Researcher: The target is an HNH domain-containing protein from a marine sediment metagenome, possibly just one domain of it.

Target sequence: MKIKIDPLDKLVAKYIKLRDKWCQRCSGTSGLQTAHFHSRRKRSVRYDEDNLCLLCFGCHSYLDGNPLEKVEFFKQRLGDRFDFLVARANRPAKPDKSAIALYLKERIKEME

Starting minibinder: MSEETLEKIKKRLFMELADGYILAKSAVERVKKLLKKGKNPTLDEIEEILKELGKSENSIKKIMKIFKEFQ

Predicted structure:
Amino acid sequence: MKIKIDPLDKLVAKYIKLRDKWCQRCSGTSGLQTAHFHSRRKRSVRYDEDNLCLLCFGCHSYLDGNPLEKVEFFKQRLGDRFDFLVARANRPAKPDKSAIALYLKERIKEME
Amino acid sequence: MSEETLEKIKKRLFMELADGYILAKSAVERVKKLLKKGKNPTLDEIEEILKELGKSENSIKKIMKIFKEFQ
Repeated sequence: MKIKIDPLDKLVAKYIKLRDKWCQRCSGTSGLQTAHFHSRRKRSVRYDEDNLCLLCFGCHSYLDGNPLEKVEFFKQRLGDRFDFLVARANRPAKPDKSAIALYLKERIKEME
Repeated sequence: MSEETLEKIKKRLFMELADGYILAKSAVERVKKLLKKGKNPTLDEIEEILKELGKSENSIKKIMKIFKEFQ
């Protein structure tokens, strides 16, 4: 299934870039991408800030190729929030896009 | 309600919701700001905050059920 990037995907990516600033695995500043723990097909967490972090291309590619290390990376990063994220991802949900947009816009405004 | 009670409500909401998670998170943040200002919103006022933040009646009902349990 092909997943199209929508305006809300772009909004959350902007937030993550402001929040994280550099690669969260190696601290590099080049080739930065917004990485997902659960894919965009997991709609309940598609725009979820805990599901996303900033990674350089090399770290993003490495973790995608090494699933056990990806799990450990996100577990360490999220602490207790990791189990909450997994619980949300395992529940089918239709995201409330207007509530998500309002939340993200407010968070971005606080950082700018 | 106290900030301690709000923290317990927050943990319950975050464990139980996928649908409406962000709505719940936004509402908790607004209630917390009110509590820090010395204001203590009623359940009706919390429901109005939820209605301003989101449109899903089902999600609002689920969130309000949890707030009511800590009354």

How does this design sit on the target?

Modeller: All the structures and binding effects here are predicted by computer, and none is measured. The binder uses the end of helix 1, the following loop and helix 2. Its M15 rests on target F84, and the backbones of M15 and E16 hydrogen-bond to target R91. In the loop, A18 lies against target R88 and R91, and D19 against A93. On helix 2, Y21 meets target R88, while I22 nestles among A99, I100 and Y103. Binder K25 also touches Y103 and forms a salt bridge with target E49, and binder E29 pairs with target R107.

Researcher: What does F14→Q do, in helix 1?

Modeller: Computed binding is essentially unchanged. The phenylalanine only grazes target F84 and R88. Glutamine settles against F84, while the binder's E29 loses its bridge to R107. The aromatic ring seems dispensable, and the starting design remains the parent.

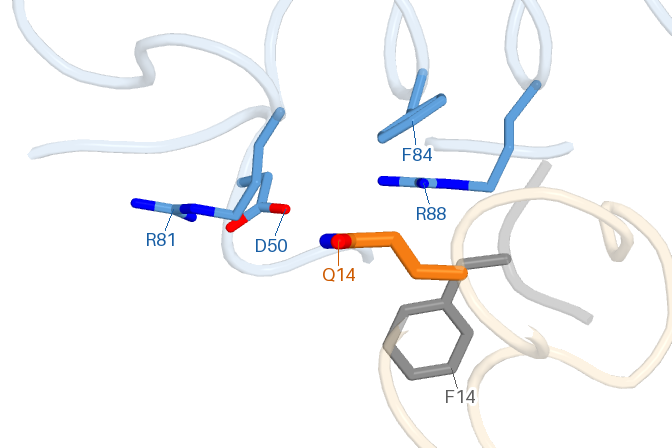
F14→Q near target F84 and R88, with the old side chain gray, the new one orange and target residues blue. Throughout, dashed lines are the polar contacts of just the one model drawn; only those that persist from model to model count as bonds in the text.

Researcher: And K55→R, in a later loop?

Modeller: Predicted affinity stays about level, so the parent stands. The lysine makes only glancing contact with target D96, and arginine keeps the charge. The mutant has no reliable pose, so its contacts are unknown.

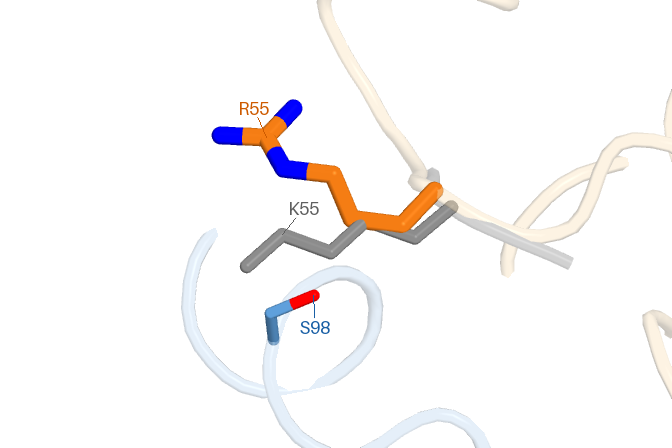
K55→R beside target S98.

Researcher: How about L17→Y + A18→W + E29→M + S56→Y?

Modeller: That mutant underperforms in silico and is dropped. Its placement is uncertain. In the parent, A18 sits against target R88 and R91, L17 brushes them, and S56 has no lasting contact. Large rings might crowd the loop, and methionine cannot keep E29's salt bridge, but no single mutation can be blamed.

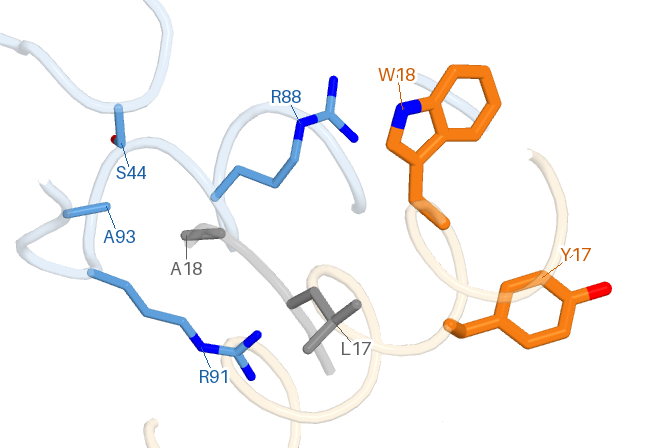
A18→W and L17→Y near target R88 and R91, with the mutant overlaid on the parent's pose.

Researcher: What about L53→E, in helix 3?

Modeller: Computed binding goes down. The leucine lightly touches target A99 and L102, and the mutant gives no dependable pose. A charge may be costly beside those nonpolar residues, or may unsettle the binder's own packing.

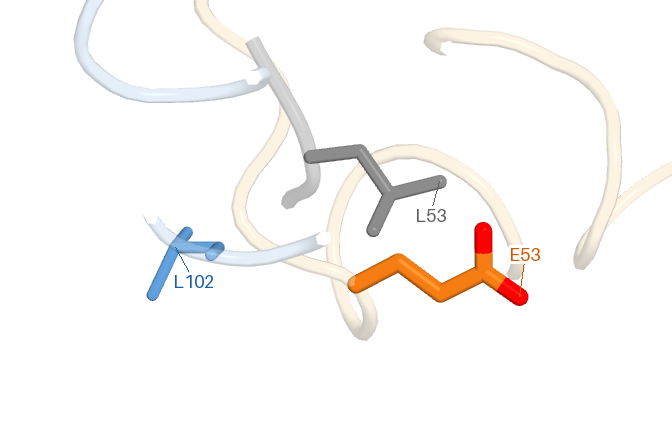
L53→E next to target L102.

Researcher: What happens with D19→L, in the loop after helix 1?

Modeller: It is predicted to weaken binding. Aspartate lies against target A93, and the leucine mutant cannot be placed with confidence. A short, polar side chain may suit this loop, so near target R91, better than a greasy one.

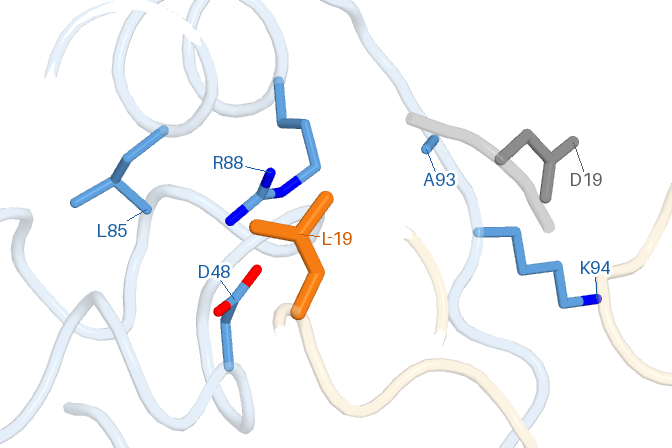
D19→L near target R88, A93 and K94, superimposed on the parent's pose.

Researcher: And E16→V?

Modeller: The two are about even by the score, and the parent is kept. E16 bonds to target R91 through its backbone, which may be why the side chain matters little, though the mutant's pose is too uncertain to confirm that.

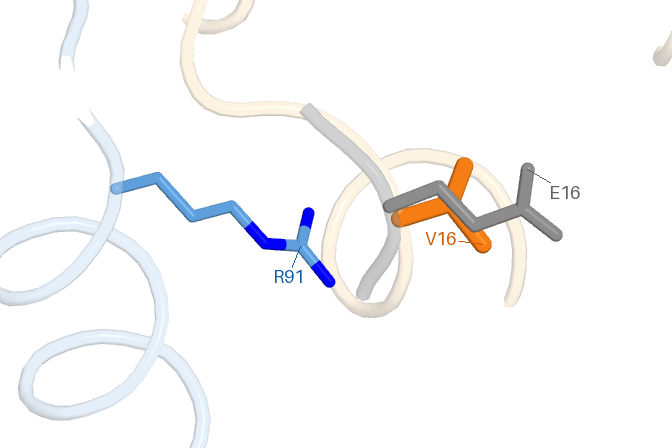
E16→V beside target R91.

Researcher: What comes of F14→Y + L17→N + A18→R + Y21→H?

Modeller: Predicted affinity is lower, and no clear pose emerges. Arginine at 18 would bring positive charge toward target R88 and R91, and histidine offers R88 a smaller ring than Y21 does. Either could hurt, but the mutations aren't separated.

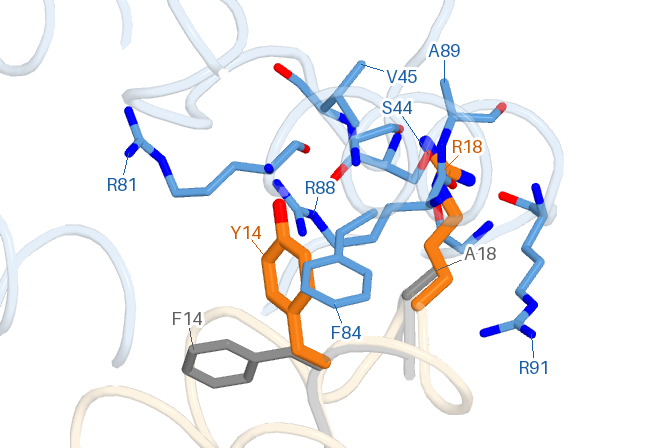
A18→R and F14→Y near target F84, R88 and R91, laid onto the parent's pose.

Researcher: What does E29→R do, on helix 2?

Modeller: Computed binding goes up sharply, and this becomes the parent. Glutamate's bridge to target R107 is gone. Arginine instead lies along target Y103 and R107 and forms a salt bridge with E110. That puts two positive charges close together, but flat guanidinium groups can stack, and the packing and new bridge apparently outweigh the repulsion.

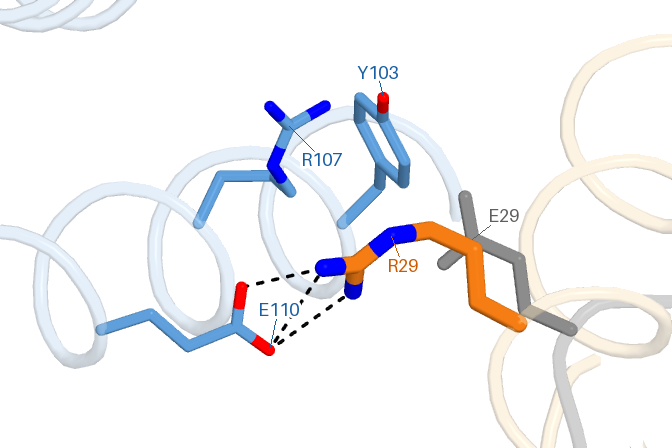
E29→R among target Y103, R107 and E110.

Researcher: Does F14→Q behave differently on this parent?

Modeller: Again it makes no real difference in silico, and it isn't kept. Glutamine makes fuller contact with target F84 than phenylalanine does. Elsewhere, binder K25 gains a hydrogen bond to target Y103, while I22 loses touch with A99.

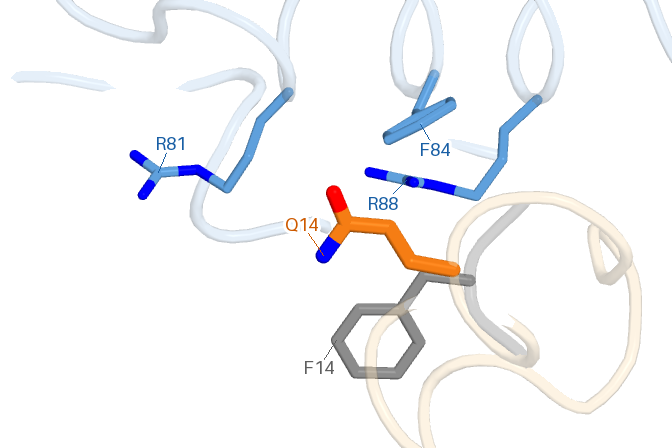
F14→Q near target R81, F84 and R88.

Researcher: How does Y21→K fare?

Modeller: It is far inferior by the score. Tyrosine rests against target R88, and with lysine there is no trustworthy pose. Trading a broad ring for a flexible positive chain probably costs packing and adds repulsion from that arginine.

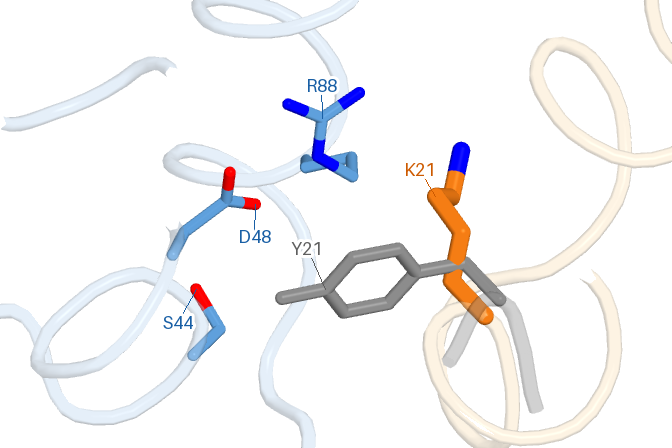
Y21→K near target S44, D48 and R88.

Researcher: And R29→K, which keeps the charge?

Modeller: Predicted affinity is much lower. Lysine still pairs with target E110 and still sits near the positive R107, but it loses arginine's packing on Y103 and R107. Binder K33 also loses its bridge to E110, and A18 its contact with R88. Charge alone seems insufficient, so arginine's flat surface probably matters. R29 stays.

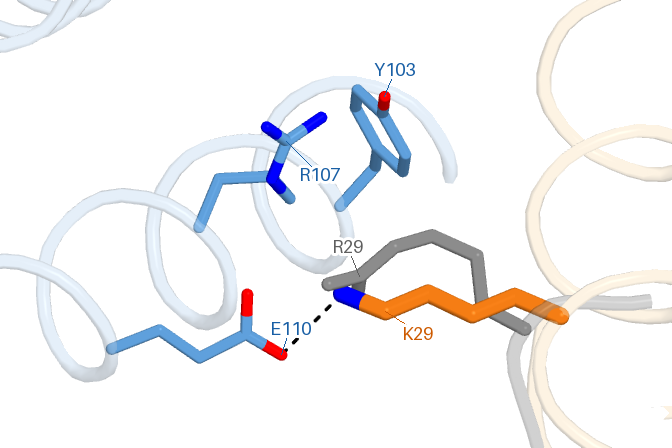
R29→K with target Y103, R107 and E110.

Researcher: What about F14→Q + M15→E + A18→P + A27→V?

Modeller: This mutant outperforms the parent in silico and replaces it. Q14 and E15 both lie against target F84, and P18 keeps alanine's contacts with R88 and R91. Position 27, in helix 2, has no steady target contact before or after, and binder E16 loses its backbone bond to R91. Proline may stiffen the loop, and glutamate may suit the nearby arginines, but neither is isolated. F14→Q alone is neutral on this same parent.

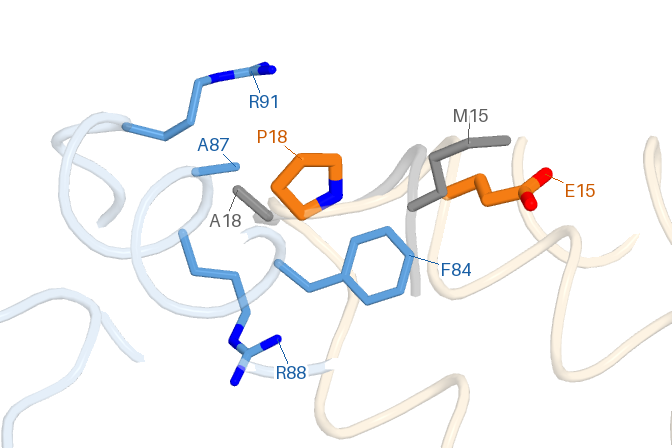
A18→P and M15→E near target F84, R88 and R91.

Researcher: What does R30→A do, on helix 2?

Modeller: Computed binding goes down, so R30 is retained. The arginine forms a salt bridge with target E106, which alanine cannot make. Binder K33 picks up a bridge to E106, but apparently doesn't make up the loss.

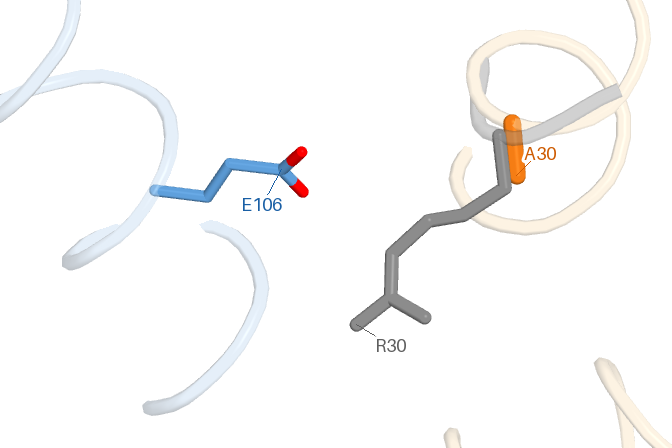
R30→A beside target E106.

Researcher: And L23→A, on the same helix?

Modeller: It is predicted to weaken binding greatly. Leucine only skims target D96 and A99, and alanine has no steady contact. Binder K55 gains a bridge to D96, while Y21 loses its packing against target D48. So slight a direct contact hardly explains the drop; L23 may brace the binder's fold and position helix 2.

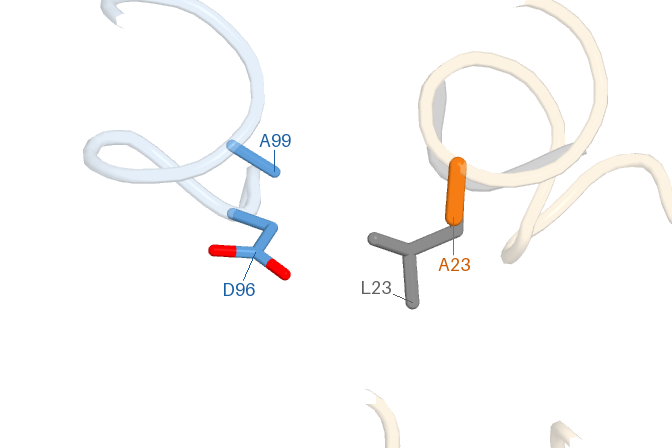
L23→A near target D96 and A99.

Researcher: What happens with E7→K, early in helix 1?

Modeller: Predicted affinity is higher, and the mutation is carried forward. Neither residue makes steady contact with the target, though binder D19 now rests on target A93. The effect may be indirect, through charge or helix behaviour, and the contacts don't settle it.

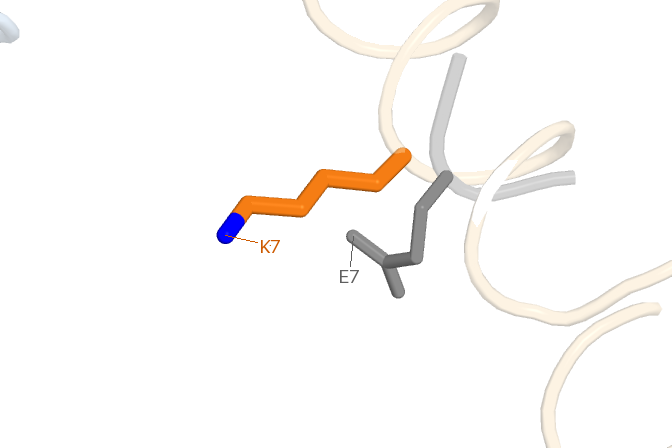
E7→K, with no target residue close enough to be drawn.

Researcher: How about Y21→L?

Modeller: It underperforms badly in silico. In this parent, tyrosine hydrogen-bonds to target D48 and lies against both D48 and R88. Leucine keeps only the R88 contact, while binder P18 loses R88 and D19 loses A93. Together with the lysine result, this suggests the site wants both the ring and its hydroxyl, perhaps also to hold the neighbouring loop in place.

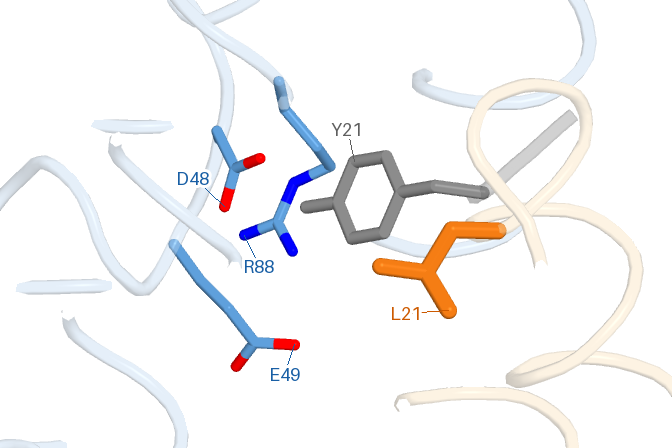
Y21→L near target D48, E49 and R88.

Researcher: What does Q14→Y + P18→W + D19→Y + I22→L give?

Modeller: Computed binding falls steeply, with no reliable pose. The mutations disturb Q14 on target F84, P18 on R88 and R91, D19 on A93, and I22 against A99, I100 and Y103. They also remove the salt bridge that D19 makes with R91 in this parent. Crowding in the loop is plausible, though the cause can't be singled out.

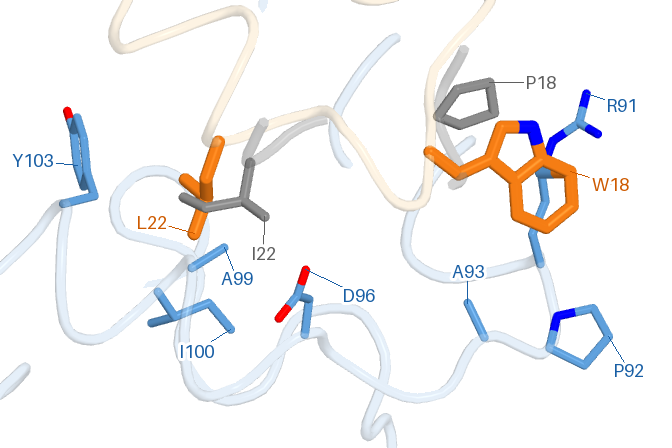
I22→L and P18→W near target R91, A93, A99, I100 and Y103.

Researcher: And D19→W + I22→M + K25→I + R29→N?

Modeller: That mutant is much inferior by the score and cannot be confidently placed. It removes the charges that pair binder D19 with target R91, K25 with E49 and R29 with E110, and it reshapes the nonpolar contact at 22. Those losses probably add up, but their shares are unknown.

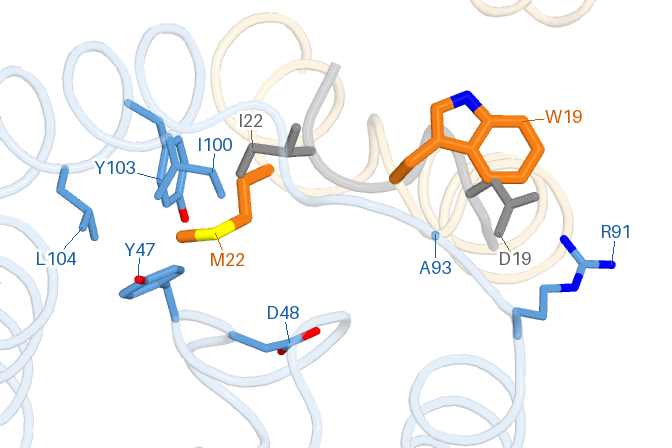
I22→M and D19→W near target R91, A93, I100 and Y103.

Researcher: Which design comes out best overall?

Modeller: The one carrying E7→K + F14→Q + M15→E + A18→P + A27→V + E29→R. Its predicted affinity is far higher than the starting design's, and its interface is confidently modelled.

Final sequence: MSEETLKKIKKRLQEELPDGYILAKSVVRRVKKLLKKGKNPTLDEIEEILKELGKSENSIKKIMKIFKEFQ

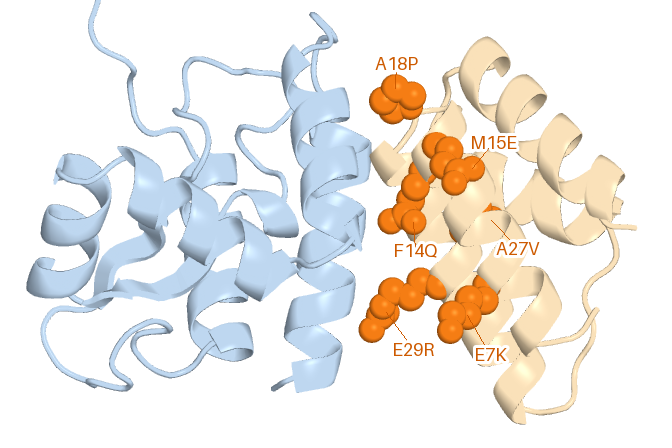
The final complex, with the target pale blue, the binder pale orange and side chains that differ from the start as orange spheres.

Researcher: So what does this target want from a binder?

Modeller: The predictions favor a helix 2 that combines packing with well-placed positive charges. The clearest preferences are arginine at binder position 29, lying along target R107 and pairing with E110, and tyrosine at 21, reaching target D48 and R88. Binder R30 supplies a useful bridge to E106, and leucine is favored over alanine at 23, perhaps for structural support. I22 covers target A99, I100 and Y103, while K25 and K33 pair with target E49 and E110, though none of those binder residues is varied alone.

In the loop, the predictions favor compact side chains, with proline or alanine at 18 and aspartate at 19 facing target R91. Polar residues at 14 and 15 are accepted against target F84, and lysine is favored over glutamate at 7 for unclear reasons. They argue against shortening R30, putting glutamate at 53 or leucine at 19, and combinations that load the loop with bulky residues. They also warn against swaps that keep only part of a side chain's chemistry, such as lysine for R29 or leucine for Y21.